Q: The target is a cnidarian transcription factor CBF/NF-Y/archaeal histone domain-containing protein, with the sequence: MAAEESENMATQDNNDEELHPATQEEEKPSRMTQFPQTRVRNMMKLDPDLQLANKEAVFLVTRAAELFVEYFAKASYKKTIQGKRKTIQKKDLDATVDDNDEVAFLEGVLD

The starting minibinder is: SDELDAQLEEIYAEYGDDINAFAQAVQERFKDKLGMSAKKLLKMFGEIPKEFPEDVLELAEKSAKKNQ

Backbone model:
């Protein structure tokens, strides 16, 4: 009878994850966001106050949140310059939260 | 989508200095698509970034480089 344990393929090919699931959509039009839209959709689906979590709603919420972070970063870059640095750091963002009432609700965003 | 993104960028260019006005303008432009109030949208602006701290820092670094 066949010995089933004779499969000495010597294959580390089980790690052929180099073969990405190569989608023909490599132009990344659906990946226009930094924040993962699937995670944002799940957050929206769990929120009892929200009625919609379709693709357009998720994209709009995700991108608008990213633009808000851009606003926050621009405000924070003033702290970077005051520290005579060229690269924004966590402390610059934290200081901006402390100093700017409009973004105070972001306290702890980098914890 | 490219069209929705372009409209958001347009609103941000006009209202980006006042985040409450930005949220209101986004809600008004997309009320049929969003299904949420401007207040809820502002709340999501805080809740979403808090879930992705490394992405926040990355976005902040990208934004700061555009100002150099």
């Amino acid at each position: 009878m066949a010995a089933e344990e004779s499969e000495n393929m010597a294959t580390q090919d089980n790690n052929d994850e180099e073969l990405h699931p190569a989608t023909q959509e490599e132009e990344k039009p659906s990946r226009m966001t930094q924040f993962p839209q699937t995670r944002v959709r799940n957050m929206m689906k769990l929120d009892p106050d929200l009625q919609l979590a379709n693709k357009e709603a998720v994209f709009l919420v995700t991108r608008a949140a990213e633009l808000f972070v851009e606003y926050f970063a621009k405000a924070s870059y003033k702290k970077t310059i005051q520290g005579k640095r060229k690269t924004i750091q966590k402390k610059d963002l934290d200081a901006t939260v402390d100093d700017n009432d409009e973004v105070a609700f972001l306290e702890g965003v980098l914890d | 989508s490219d069209e929705l993104d372009a409209q958001l960028e347009e609103i941000y260019a006009e209202y980006g200095d006042d985040i409450n006005a930005f949220a209101q303008a986004v809600q008004e432009r997309f009320k049929d698509k969003l299904g949420m109030s401007a207040k809820k949208l502002l709340k999501m602006f805080g809740e979403i970034p808090k879930e992705f701290p490394e992405d926040v820092l990355e976005l902040a670094e990208k934004s700061a480089k555009k100002n150099q």

A: All structures and binding changes here are a model's predictions, not measurements.

Q: What happens on changing the binder's methionine 44 to tyrosine and glutamate 61 to lysine?

A: The pair is predicted to strengthen binding, and this mutant becomes the working design. Methionine touched target Val61; tyrosine also reaches target Met44 and Leu50 and hydrogen-bonds to Asp47. The new lysine rests against target Ile88, as glutamate did. Broader coverage may help, but neither mutation is isolated.

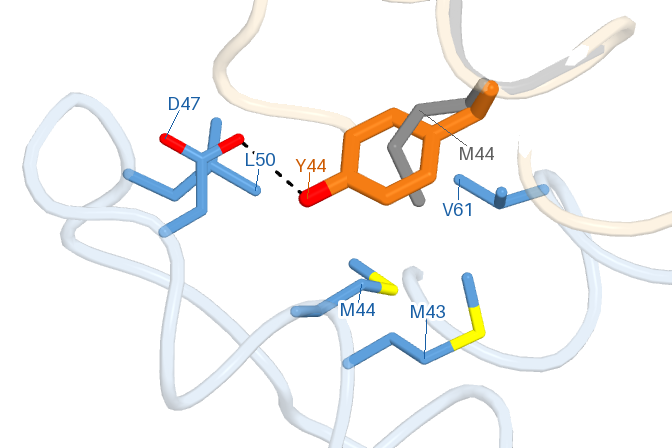
Methionine 44 to tyrosine near target Asp47, Leu50 and Val61, with the old side chain gray, the new one orange and target residues blue. Throughout, dashed lines are the polar contacts of just the one model drawn; only those that persist from model to model count as bonds in the text.

Q: What about leucine 4 to asparagine, leucine 34 to glutamine and leucine 57 to isoleucine?

A: This mutant is expected to be a much weaker binder and is dropped. Asparagine keeps target Leu60 but loses Glu56 and Phe59, glutamine shifts from target Leu60 to Ala57, and isoleucine meets target Leu110. Polar amides probably cover the greasy patch around Leu60 poorly.

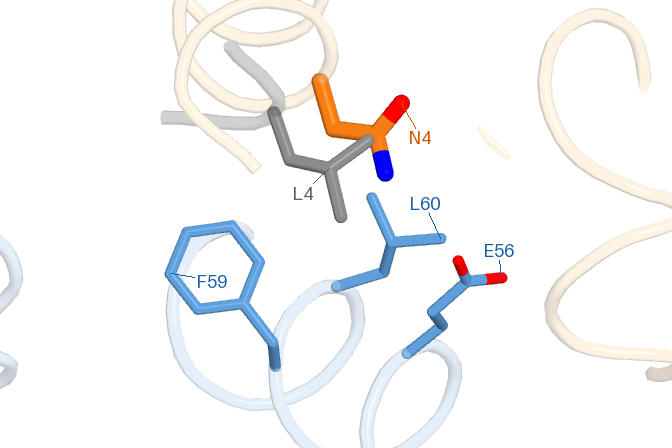
Leucine 4 to asparagine beside target Glu56, Phe59 and Leu60.

Q: And methionine 36 to leucine, phenylalanine 45 to aspartate and glutamine 68 to lysine?

A: These are predicted to be severely damaging and are discarded. The model cannot place this mutant reliably, so its contacts are unknown. Previously, the methionine touched target Leu50 and Val61, the glutamine hydrogen-bonded to target Tyr77, and the phenylalanine covered target Ala64, Ala65, Phe68 and Phe105. Burying a charge on that last, nonpolar surface is a plausible culprit.

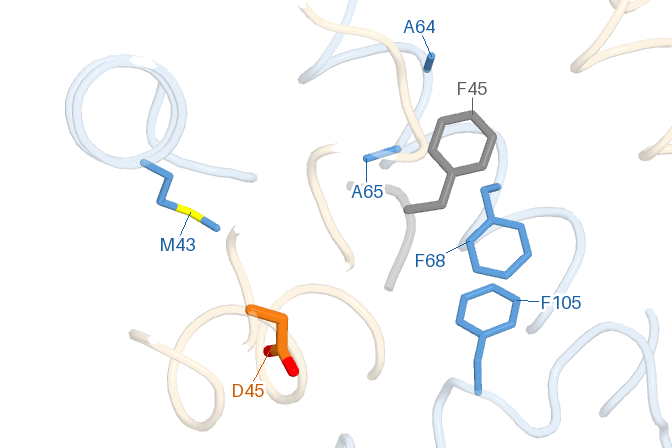
Phenylalanine 45 to aspartate, overlaid on the earlier pose, near target Ala64, Ala65 and Phe68.

Q: How do aspartate 17 to glutamate and leucine 41 to tyrosine fare?

A: They are computed to be unfavorable, so the working design stays. Position 17 goes from marginal contact to nothing steady. Tyrosine keeps leucine's contact with target Val61, adds Ala64 and hydrogen-bonds to the Leu60 backbone, while binder Lys33 loses Leu60. The ring may crowd its neighbors.

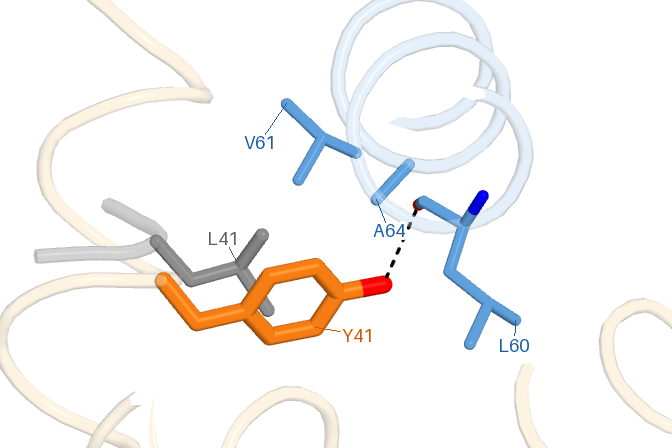
Leucine 41 to tyrosine beside target Leu60, Val61 and Ala64.

Q: What of aspartate 32 to tryptophan with methionine 36 to tyrosine?

A: Binding is predicted to weaken, and neither is kept. Tryptophan finds no stable partner. Tyrosine retains target Val61 but trades Leu50 for Met44, and binder Tyr44 also loses Leu50. Flexible methionine may fit this corner better.

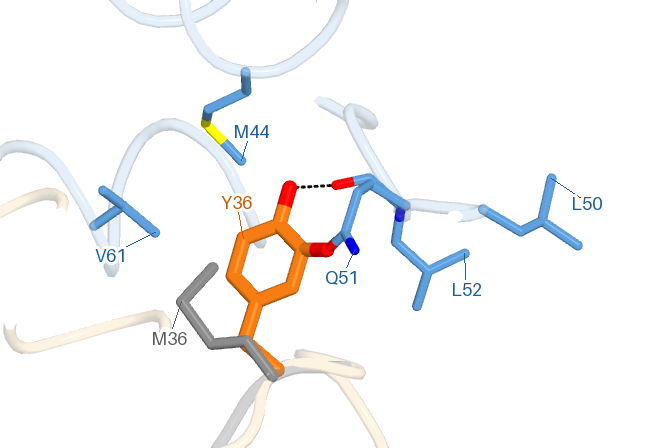
Methionine 36 to tyrosine near target Met44, Leu50 and Val61.

Q: Take glutamate 9 to glutamine, tyrosine 12 to phenylalanine and proline 49 to leucine.

A: The combination is predicted to be advantageous and becomes the working design. Leucine adds target Phe68 to proline's contacts with Val69 and Leu106. Glutamine gives up a salt bridge to target Arg63, and phenylalanine loses a hydrogen bond to the target Tyr71 backbone but still lies against Leu67, Glu70 and Tyr71. Better nonpolar filling may outweigh those losses.

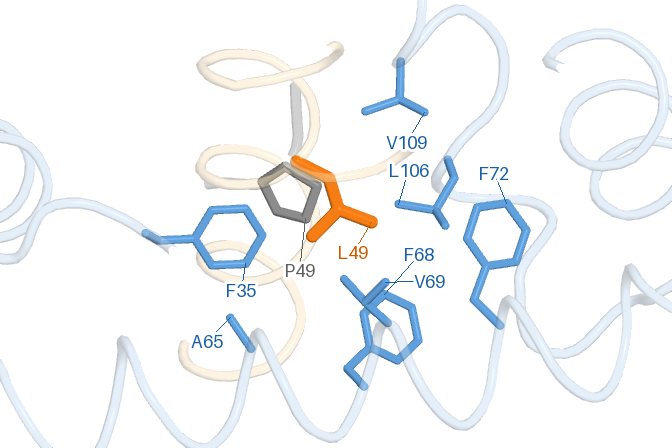
Proline 49 to leucine among target Phe68, Val69 and Leu106.

Q: What follows from serine 1 to glutamate, lysine 66 to asparagine and asparagine 67 to valine?

A: This set is computed to be strongly unfavorable and is left behind. Glutamate and valine make closer contact with target Phe59 and Lys74, respectively, while position 66 loses its salt bridge to target Glu70. These modest changes do not explain so large a drop.

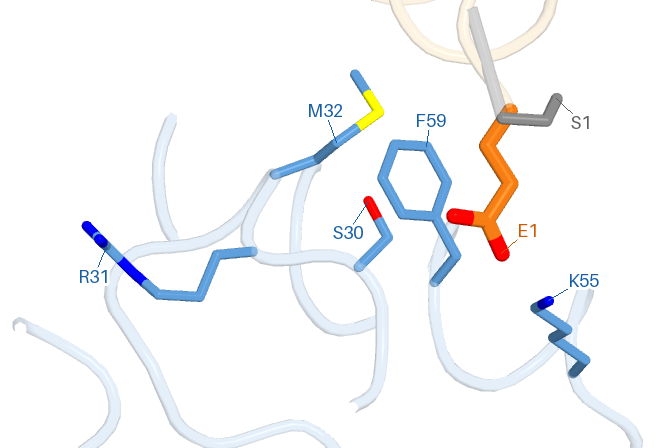
Serine 1 to glutamate near target Met32 and Phe59.

Q: And isoleucine 19 to proline with aspartate 55 to leucine?

A: The mutant is expected to be a stronger binder and takes over as the working design. The partners are unchanged: target Phe68, Tyr71 and Glu102 for position 19, and target Phe35 for 55. Leucine may suit an aromatic neighbor better than a charge does, and proline may steady the start of the binder's second helix.

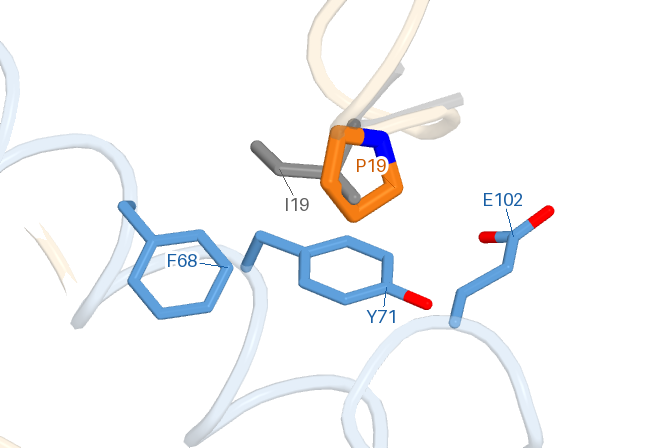
Isoleucine 19 to proline beside target Phe68, Tyr71 and Glu102.

Q: How about leucine 8 to tyrosine, glutamine 9 to methionine and phenylalanine 52 to alanine?

A: Together they are predicted to weaken binding, so they are set aside. Tyrosine extends beyond target Leu60 and Arg63 to Ala64 and Leu67, and methionine also meets Leu67. Alanine keeps target Phe35 but loses Pro36 and Arg39. Either that lost coverage or crowding by tyrosine could be responsible.

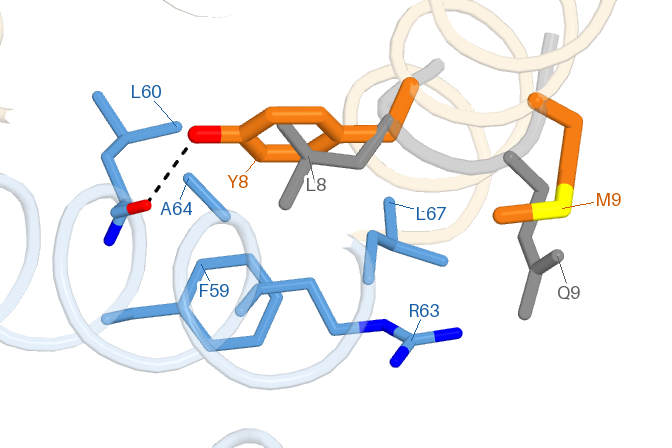
Leucine 8 to tyrosine and glutamine 9 to methionine near target Leu60, Arg63 and Leu67.

Q: What do aspartate 17 to serine and phenylalanine 30 to tyrosine do?

A: They are predicted to be tolerated, without gain, and are not adopted. Serine forfeits the salt bridge that aspartate now makes with target Lys74, suggesting it is dispensable. Either ring at 30 contacts target Leu60.

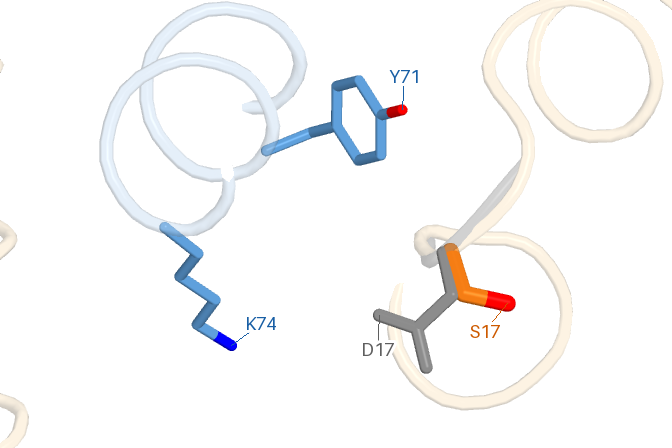
Aspartate 17 to serine near target Tyr71 and Lys74.

Q: And tyrosine 44 to glutamate with glutamate 47 to isoleucine?

A: Predicted binding hardly moves, and the working design stands. Of tyrosine's contacts, glutamate retains target Leu50, and it swaps the hydrogen bond to Asp47 for a like-charge approach. Position 47 only grazes target Met43 either way. Tyrosine may matter less than its contacts suggest.

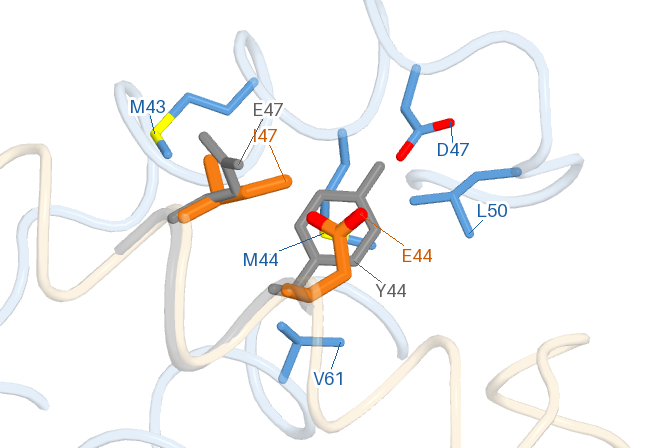
Tyrosine 44 to glutamate and glutamate 47 to isoleucine near target Met43, Asp47 and Leu50.

Q: What about glycine 46 to aspartate and phenylalanine 52 to leucine?

A: The pair is computed to be neutral and is not retained. Aspartate reaches target Phe105 and Leu106, which glycine scarcely did. Leucine loses target Arg39 but holds Phe35 and Pro36, so a medium-sized nonpolar side chain may suffice.

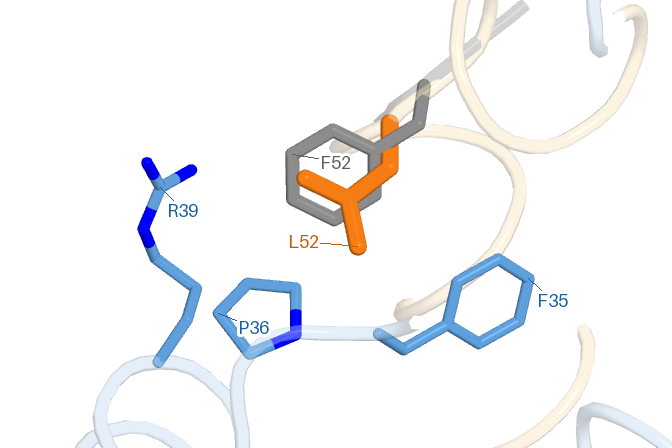
Phenylalanine 52 to leucine beside target Phe35, Pro36 and Arg39.

Q: Consider aspartate 18 to histidine, lysine 33 to tyrosine and tyrosine 44 to asparagine.

A: No real change is predicted, so none is carried forward. Histidine removes a like-charge pairing with target Glu102. Tyrosine 33 still touches target Glu56 and Leu60 but lacks lysine's salt bridge. Asparagine surrenders nearly all contact at 44, again suggesting that the ring is optional.

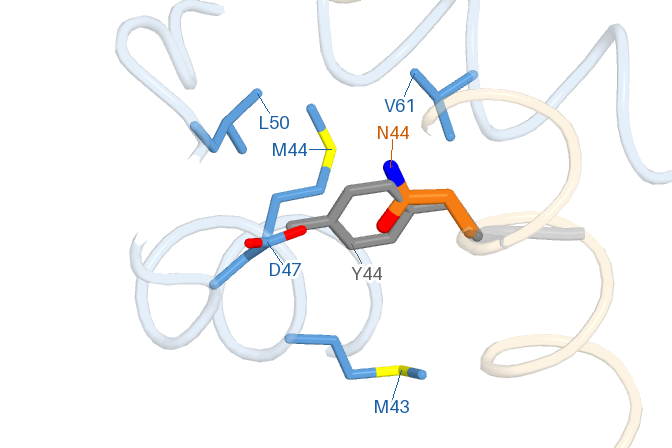
Tyrosine 44 to asparagine near target Met44, Asp47 and Val61.

Q: How does phenylalanine 12 to proline with leucine 55 to isoleucine turn out?

A: This mutant is expected to be a weaker binder and is passed over. Isoleucine keeps target Phe35 and adds Gln34. Proline largely abandons target Leu67, Glu70 and Tyr71 and may distort the binder's first helix, making it the likelier cause.

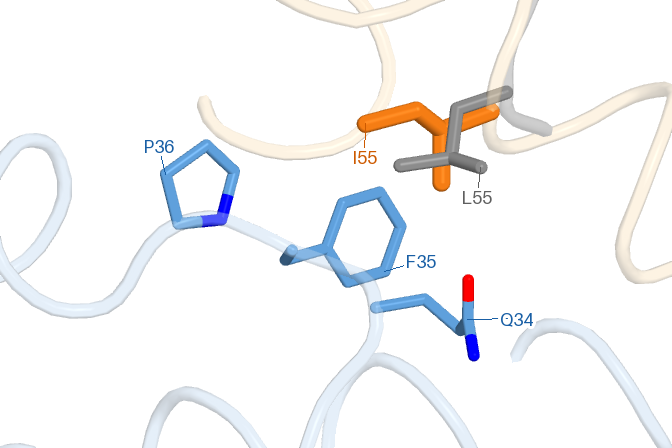
Leucine 55 to isoleucine beside target Gln34, Phe35 and Pro36.

Q: And leucine 59 to phenylalanine with lysine 66 to glutamate?

A: Both together are predicted to be tolerated, leaving the working design in place. Position 59 moves from target Gln34 and Phe35 to Val69 and Glu70. Glutamate loses the salt bridge to target Glu70, so its loss alone probably does not explain the earlier drop with asparagine at 66.

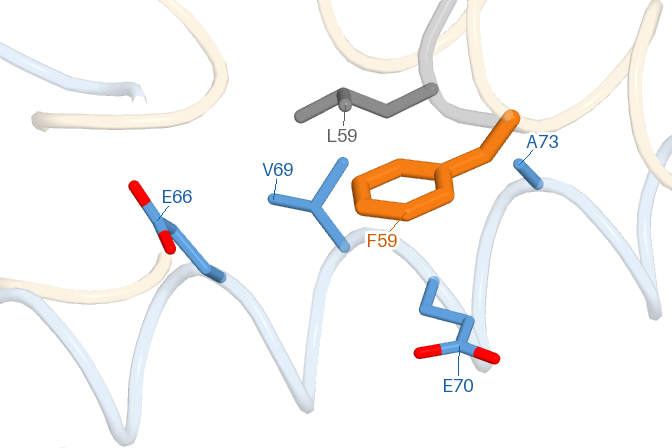
Leucine 59 to phenylalanine near target Val69 and Glu70, with the old binder overlaid on the new pose.

Q: What of aspartate 2 to isoleucine and lysine 66 to arginine?

A: The computed effect is negligible, and neither is taken up. Position 2 still just brushes target Met32, and arginine preserves the positive charge and the bridge to target Glu70.

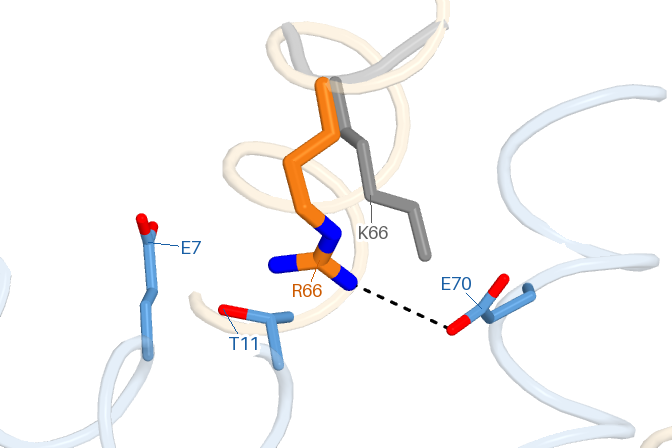
Lysine 66 to arginine near target Glu70, with the old binder superimposed on the new pose.

Q: And aspartate 5 to glutamate with leucine 49 to alanine?

A: These are predicted to be damaging and are not kept. Glutamate maintains the salt bridge to target Arg63 but loses Met32 and Phe59. Alanine falls short of the pocket that leucine fills among target Phe35, Phe68, Val69 and Leu106. This fits a preference for nonpolar bulk at 49, though both mutations remove contacts.

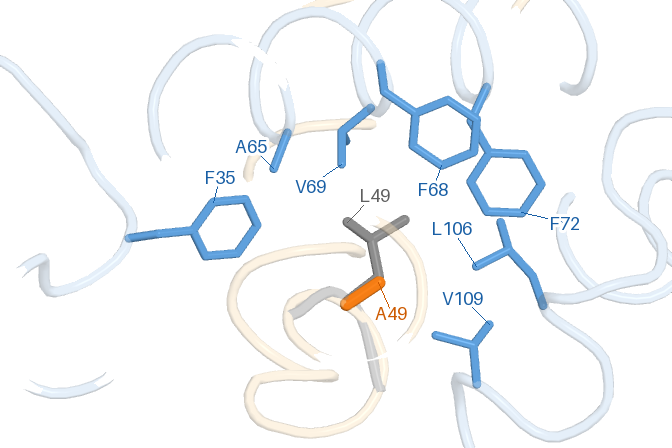
Leucine 49 to alanine among target Phe35, Phe68, Val69 and Leu106.

Q: Which design comes out best overall?

A: The working design, with Gln9, Phe12, Pro19, Tyr44, Leu49, Leu55 and Lys61, is expected to bind far more strongly than the start, and its interface is modelled confidently. Its sequence is: SDELDAQLQEIFAEYGDDPNAFAQAVQERFKDKLGMSAKKLLKYFGEILKEFPELVLELAKKSAKKNQ

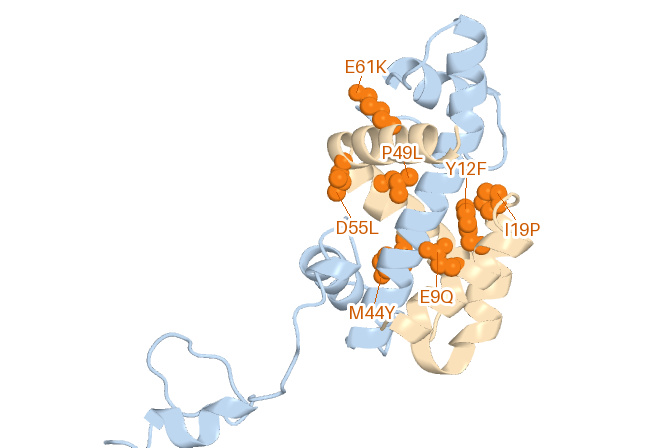
The final complex, with the target pale blue, the binder pale orange and the side chains changed from the start as orange spheres.

Q: What does this target want from a binder?

A: The predictions favor well-fitted nonpolar coverage, although every mutant combines changes, so single-position roles are inferred. Binder Leu4, Leu8 and Leu34 surround target Leu60, Met36 covers target Leu50 and Val61, and an aromatic at 12 lies along target Leu67 and Tyr71. Binder Phe45, Leu49 and Pro19 gather around target Phe68, while phenylalanine or leucine at 52 and leucine at 55 cover target Phe35.

Binder positions 44 and 66 accept varied side chains, and the salt bridges from 9, 17, 33 and 66 appear expendable. The predictions argue against polar or charged residues at 4, 34 and 45, alanine at 49 or 52, proline at 12, and bulky tyrosines at 8, 36 or 41, even where they add contacts.